# Binding an acidic helix of MraZ

A helix rich in glutamate and aspartate poses a chemical problem for a binder. Its carboxylates are well solvated, and covering them costs energy unless new partners replace the water. The site considered here, on the transcriptional regulator MraZ from Rhodosalinus, is such a helix, with alanines interspersed among the acids.

Target sequence: MGVTFRGESLHKVDSKGRVSIPAGFRRVLEAGDPDCSPGQPPRVAVAYGDRSGRRLECFTIDEMNALGARIRSLPRKDPRREPLTELYVRNVVELTLDDNGRIVLGQALRAPFAIEGEARFVAELDHFEIWSPEKYADKQARIEAVLEEMDQADDPLALLDDVPDPEA

Starting minibinder, 74 residues long: SKKQVEASVKAQELLYEARRVRKRGGSSKEYIKMLEDILAFAEKNNLSDGIKEGVLRIIAIAKRREKERQERLQ

Co-folded model of the target and the binder:
Amino acid sequence: MGVTFRGESLHKVDSKGRVSIPAGFRRVLEAGDPDCSPGQPPRVAVAYGDRSGRRLECFTIDEMNALGARIRSLPRKDPRREPLTELYVRNVVELTLDDNGRIVLGQALRAPFAIEGEARFVAELDHFEIWSPEKYADKQARIEAVLEEMDQADDPLALLDDVPDPEA
Amino acid sequence: SKKQVEASVKAQELLYEARRVRKRGGSSKEYIKMLEDILAFAEKNNLSDGIKEGVLRIIAIAKRREKERQERLQ
Repeated sequence: MGVTFRGESLHKVDSKGRVSIPAGFRRVLEAGDPDCSPGQPPRVAVAYGDRSGRRLECFTIDEMNALGARIRSLPRKDPRREPLTELYVRNVVELTLDDNGRIVLGQALRAPFAIEGEARFVAELDHFEIWSPEKYADKQARIEAVLEEMDQADDPLALLDDVPDPEA
Repeated sequence: SKKQVEASVKAQELLYEARRVRKRGGSSKEYIKMLEDILAFAEKNNLSDGIKEGVLRIIAIAKRREKERQERLQ
């Protein structure tokens, strides 16, 4: 079912930080929010912990809860527990979409990530990311170099030939 | 700046177009020329080192493959 994010798009960000969520992304946020109903807009969980300031990571409420459950399942002394808690439990804000499908990215979220005037929305299947357009163009140039280096002249899906098909 | 953001987005679009031309049967010489024009655009607009380095890497790969192809034909 359409429970995954797909696509990318560029959106204007106004002076208050208001930005429209892509329509396809809004449907996924609605499907993944247990409290969403007529008259109750969906929420998005925004993880802002990336110390490099590359992108905001955005999750449905259901996916954020599932991620939290996985972190909780780690042994108490597991060295992965504290850094994952910091990045995906503590450094998270929930934002509610307004009646027009927009969220407000406060200045504290925008400044470290260089988001001003425009933002690039990028799907990552089970979540999406918000990038400054300049930083995303930088990442895309690196992706294009990787694609150029790989021998994919015929069929890029052949890269999955040695990956088990979960539905086979 | 707004102008630099717009130029960064344009460079991304130009890279997409160059690769589409190449994959649709465009010559490697045409592809390399398009990439060199993108690099010149990035330099003129003072775009990030990451964009410039990425484009330079793509050019180097494309030129290496064209040289290898010509050597095989001899």

All structures and binding outcomes here come from computation, and none has been measured. Each mutant is built on the best design so far, called the reference, and compared with it. Substitutions are always in the binder, and residues numbered above 100 belong to the target.

## The face of helix 1

The first substitution is Gln12→Leu. The glutamine hydrogen-bonds to the target's Arg120 and rests against Gln140. Provided the leucine is present, the binder's hold is predicted to tighten. Leu12 gives up the hydrogen bond but lies against Tyr136, Ala137 and Gln140, while the binder's Leu15, Tyr16 and Arg19 gain contact with Glu144 and Arg19 leaves Leu147. A nonpolar side chain probably suits the ring and methyl group on this patch. The mutant becomes the reference.

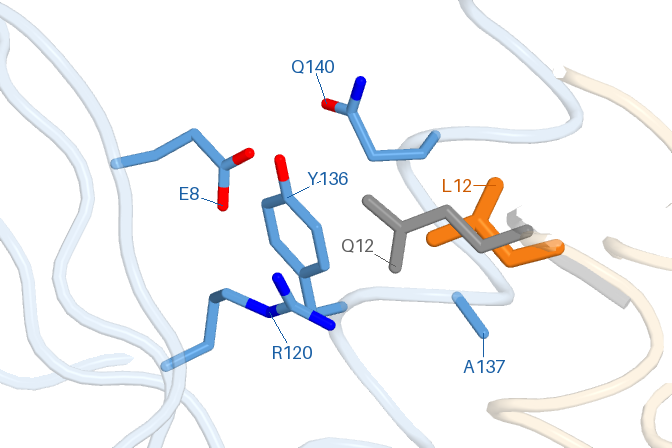
Gln12→Leu near Arg120, Tyr136, Ala137 and Gln140, with the old side chain gray, the new one orange and target residues blue. In every panel, a dashed line is a polar contact in that particular model; the description keeps to bonds found in a majority of the models.

Leu15→Tyr/Arg19→Met changes a leucine that covers the target's Ala141 and Glu144, and an arginine that forms salt bridges with Glu144 and Glu148. Here the pair sharply lowers predicted binding. No reliable bound arrangement emerges, so there are no new contacts to read. Crowding by the ring and loss of charge pairing are both plausible causes.

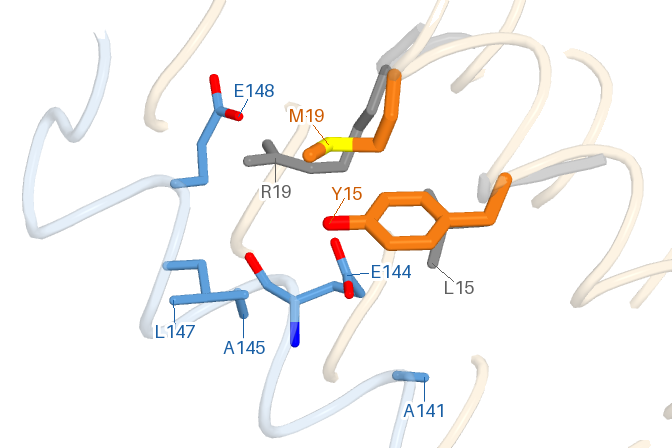
Leu15→Tyr/Arg19→Met, laid onto the reference pose, near the target's Ala141, Glu144 and Glu148.

Gln4→Arg replaces a residue that only grazes the target's Glu134. With this substitution, computed affinity decreases relative to the reference. Arg4 does form a salt bridge with Glu134, and the backbone of Ile51 gains a hydrogen bond to Asp138, but Arg19, Ser48 and Ile51 each lose some packing. An exposed ion pair may be worth too little to offset those losses.

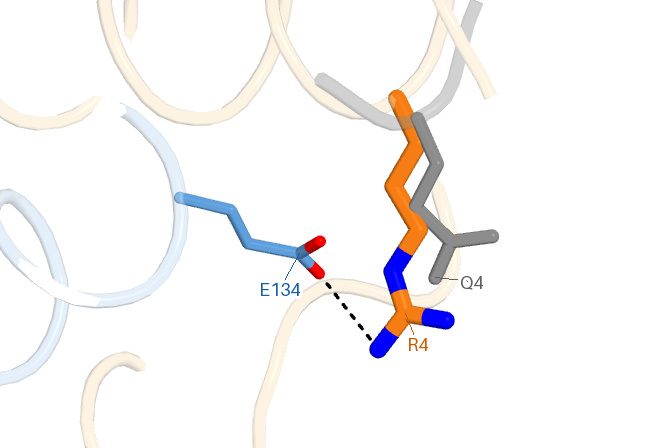
Gln4→Arg beside the target's Glu134.

Leu15→Arg/Gly54→Ile alters the leucine over Ala141 and Glu144 together with a helix 3 glycine that skims Ala141 and Ala145. When introduced into this binder, the pair severely impairs modelled binding, leaving no dependable placement on the target. Both new side chains are larger and would face the same alanine, so either might prop the helices apart.

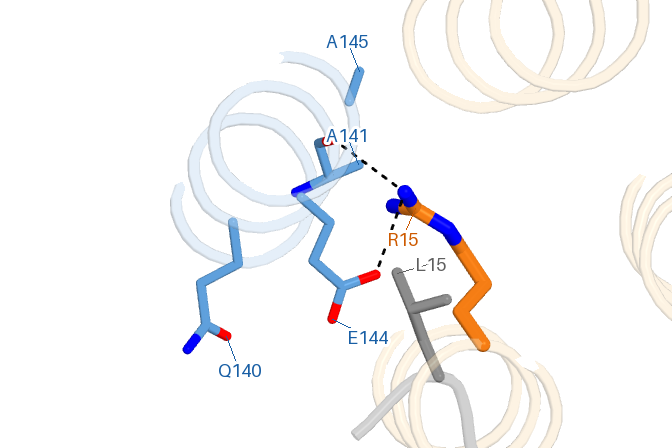
Leu15→Arg among the target's Gln140, Ala141, Glu144 and Ala145.

## The edges of the site

Gln4→Ile returns to the glutamine at the fringe of Glu134. With isoleucine present, the binder's hold is expected to stay about the same. Ile4 is just as loosely engaged, and a new salt bridge far away, from the binder's Arg65 to Asp151, brings no evident benefit. The reference keeps its glutamine.

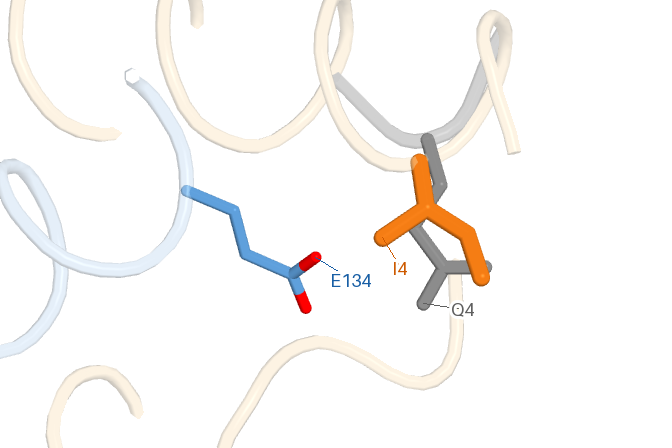
Gln4→Ile beside the target's Glu134.

Tyr16→Phe/Gly50→Lys changes a tyrosine that hydrogen-bonds to Gln140 and leans on Glu144, and a glycine whose backbone hydrogen-bonds to Asp138. Here predicted binding falls steeply, and the complex cannot be modelled with confidence. Phenylalanine lacks the hydroxyl, and lysine adds bulk where the backbone approaches the target closely. Either could be responsible.

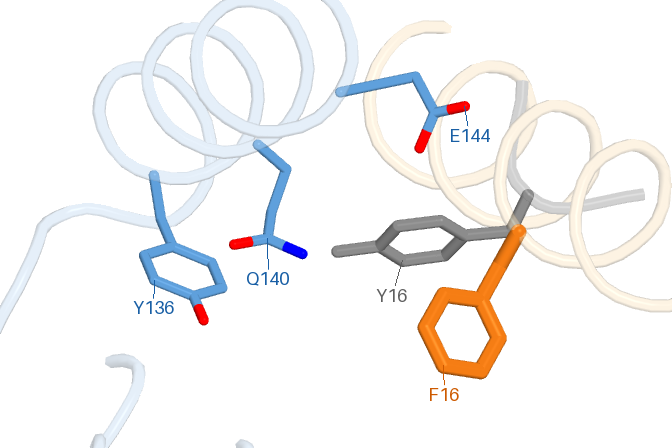
Tyr16→Phe near the target's Tyr136, Gln140 and Glu144.

In Val5→Ser/Arg22→Ile, the valine being replaced sits against the target's Pro133, while the arginine has no lasting target contact. Computed affinity roughly matches the reference, which is retained. Ser5 only brushes Pro133 and Glu134, Ile22 stays unengaged, and Arg19 loses its packing with Glu144. The valine's contact with the proline seems to contribute little.

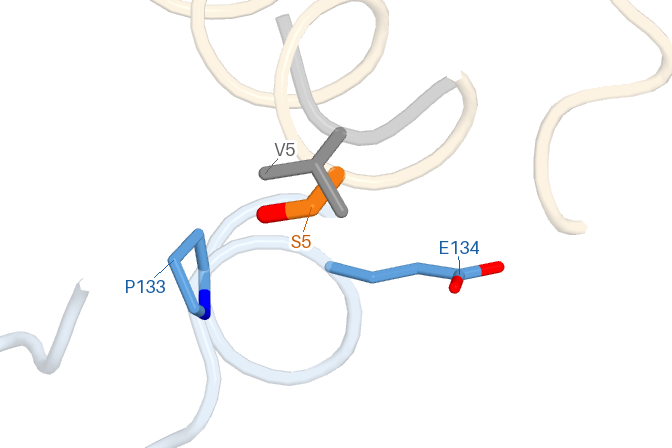
Val5→Ser near the target's Pro133 and Glu134.

Arg22→Gln/Arg65→Asn pairs that same unengaged position with a busy one. Arg65 hydrogen-bonds to the backbone of Glu148 and Glu149, forms a salt bridge with Glu148 and touches Asp151. Introduced together, these substitutions greatly impair predicted binding, and no trustworthy pose remains. Since position 22 tolerates isoleucine, suspicion falls on the loss of Arg65, although it is not tested alone. Asparagine is neutral and probably too short to cap the end of the target helix.

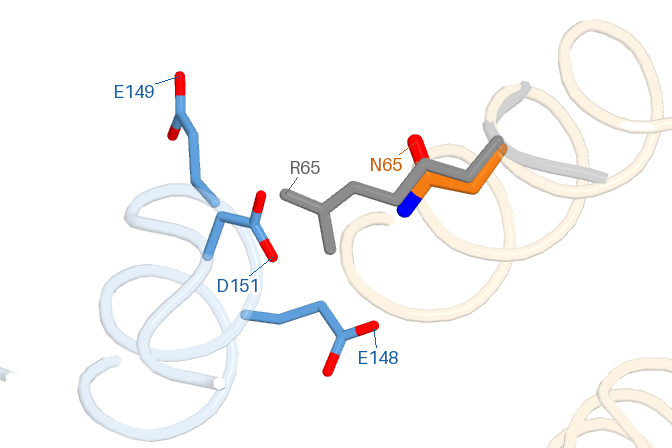
Arg65→Asn, laid onto the reference pose, near the target's Glu148, Glu149 and Asp151.

## Around the target's alanines

Ile51→Trp/Glu53→Thr replaces an isoleucine seated on Ala137 and Ala141 and a glutamate paired with the target's Arg142. With both present, the binder's hold is predicted to loosen drastically. Its position becomes uncertain, perhaps because the indole cannot fit against such a shallow surface, or because the salt bridge is gone.

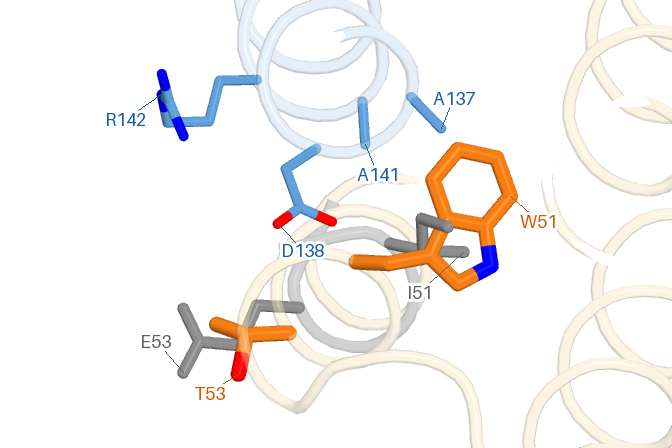
Ile51→Trp/Glu53→Thr near the target's Ala137, Asp138, Ala141 and Arg142.

Leu15→Lys changes only the leucine that covers Ala141 and Glu144. Here modelled binding drops a long way, with no credible docked structure. This isolates position 15 as sensitive. A positive charge looks attractive near a glutamate, but the likely need is for a compact nonpolar group over the alanine's methyl.

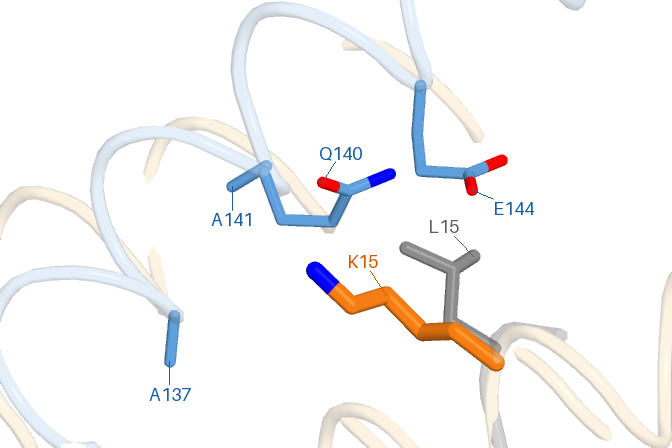
Leu15→Lys among the target's Ala137, Gln140, Ala141 and Glu144.

Gln4→Arg/Leu12→Val alters the glutamine near Glu134 and the leucine against Tyr136, Ala137 and Gln140. Computed affinity increases, and this mutant becomes the reference. Arg4 lies against Glu134, and Val12 keeps Ala137 and Gln140 but no longer reaches Tyr136. Arg19, Ser48 and Gly50 also lose contacts, so the contacts do not readily explain the gain. Arg4 is unfavorable alongside Leu12, which makes valine the better partner for it, but whether the arginine itself now helps is unknown.

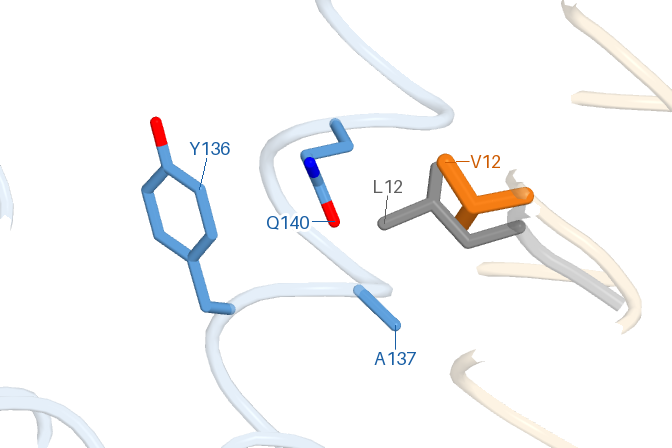
Leu12→Val near the target's Tyr136, Ala137 and Gln140.

Gly54→Ala/Arg57→Lys changes the glycine skimming Ala141 and Ala145, and an arginine that touches Ala145 and pairs with Glu149. When introduced into this binder, the pair improves predicted binding and is carried forward. Ala54 now meets Ala141, while Lys57 keeps Ala145 without the salt bridge. The added methyl may fill a small gap and stabilize helix 3, though the two substitutions are not tested separately.

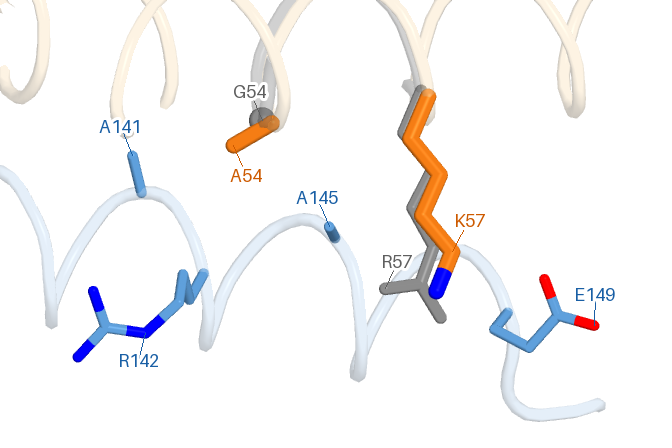
Gly54→Ala/Arg57→Lys near the target's Ala141, Arg142, Ala145 and Glu149.

Val5→Lys/Leu15→Glu puts charges in place of the valine on Pro133 and the leucine on Ala141. Provided both are present, the hold is expected to weaken greatly, and no convincing complex is found. Glutamate beside an acidic helix is the likelier culprit, given how poorly the other Leu15 mutants fare, but Lys5 may contribute.

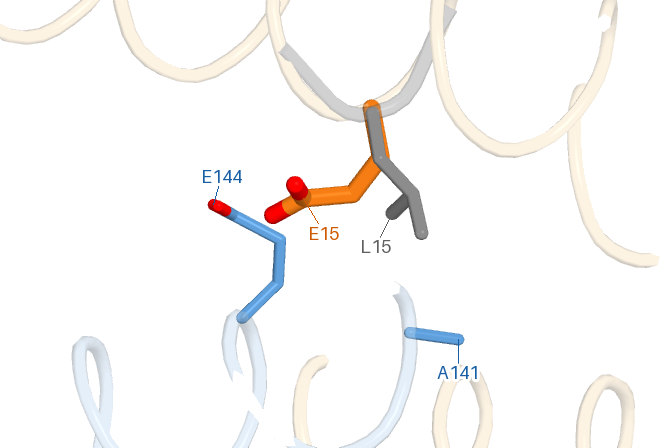
Leu15→Glu, laid onto the reference pose, near the target's Ala141 and Glu144.

## Helix 2, the loop and helix 3

Tyr31→Gln/Lys57→Ala replaces a tyrosine that both covers and hydrogen-bonds to Glu148, and the lysine on Ala145. Here the pair lowers predicted binding. Gln31 keeps the hydrogen bond without the packing, and Ala57 scarcely reaches Ala145. Arg19 loses Leu147 and its salt bridge to Glu148, and Arg65 loses the backbone of Glu149. A new pairing of the binder's Arg22 with Asp151 apparently cannot make up for this thinner network.

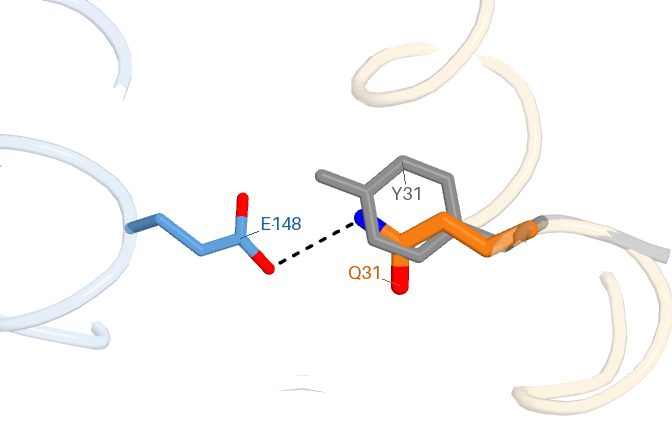
Tyr31→Gln beside the target's Glu148.

Tyr31→Phe/Ser48→Thr changes the same tyrosine and a loop serine that hydrogen-bonds to Asp138. Computed affinity decreases relative to the reference. Phe31 keeps the packing without the hydrogen bond, while Thr48 retains its bond and presses against Glu134 and Asp138. Further contacts appear, including Lys57 with Glu149 and Lys23 with the backbone of Gln152. The missing hydroxyl may outweigh these gains by leaving a covered carboxylate short of a partner, though the threonine cannot be excluded.

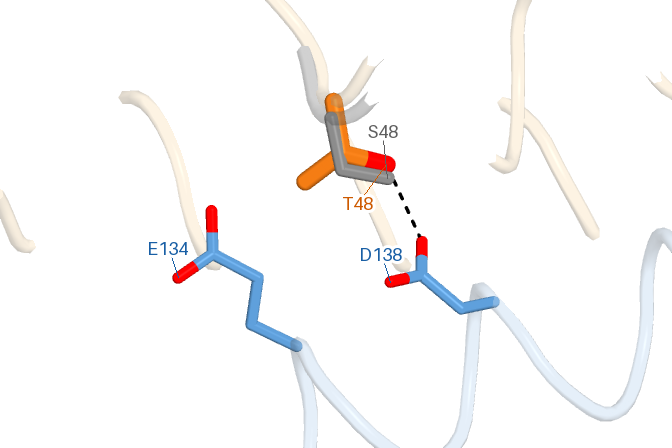
Ser48→Thr near the target's Glu134 and Asp138.

Ala54→Pro replaces the alanine that meets the target's Ala141. When introduced into this binder, it has essentially no effect on modelled binding, and the reference keeps alanine. Pro54 touches Ala141 and Arg142, Leu15 regains Glu144, and Ile51 loses Asp138. Extra contact may balance the strain that proline usually brings to a helix.

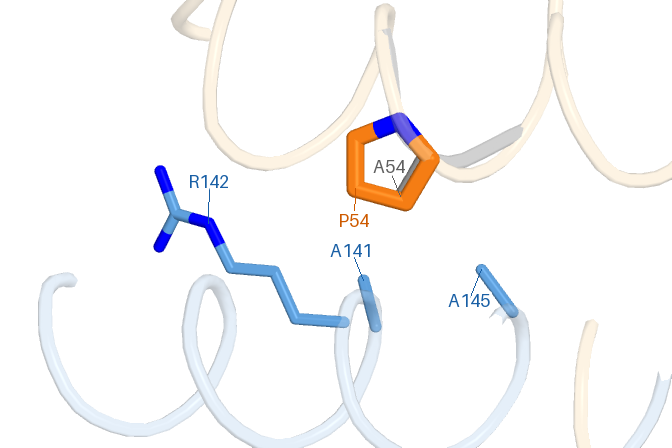
Ala54→Pro near the target's Ala141, Arg142 and Ala145.

## The whole interface

The best design overall is Gln4→Arg/Gln12→Val/Gly54→Ala/Arg57→Lys. It is predicted to bind far better than the starting design, and its interface is modelled with confidence.

Final sequence: SKKRVEASVKAVELLYEARRVRKRGGSSKEYIKMLEDILAFAEKNNLSDGIKEAVLKIIAIAKRREKERQERLQ

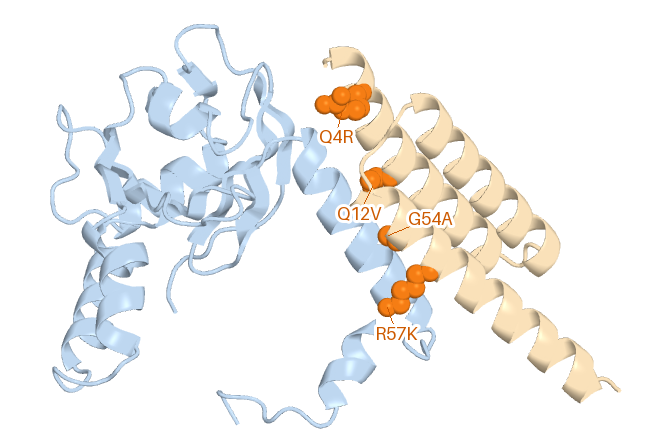
The final complex, with the target pale blue, the binder pale orange and side chains that differ from the start shown as orange spheres.

The predictions favor a binder that covers the target's Ala137, Ala141 and Ala145 with modestly sized nonpolar groups. That means valine or leucine at binder position 12, leucine at 15, isoleucine at 51 and a small residue such as alanine at 54. Ile58 and Ile61 extend this surface, although neither is varied.

Around that center, they favor keeping well-placed polar partners. The binder's Arg19, Tyr31 and Arg65 converge on the target's Glu148, with the tyrosine supplying both ring and hydroxyl and Arg65 also reaching the backbone. Tyr16 and Ser48 supply hydrogen bonds to Gln140 and Asp138. Support for these positions comes from paired substitutions, so their individual worth is uncertain. Positions 4, 5 and 22 tolerate some change.

The changes to avoid, by these predictions, are charge or extra bulk at position 15, large side chains over the alanines, and anything that thins the network around Glu148. An added salt bridge at the edge does not by itself promise stronger computed binding, even on a surface this acidic.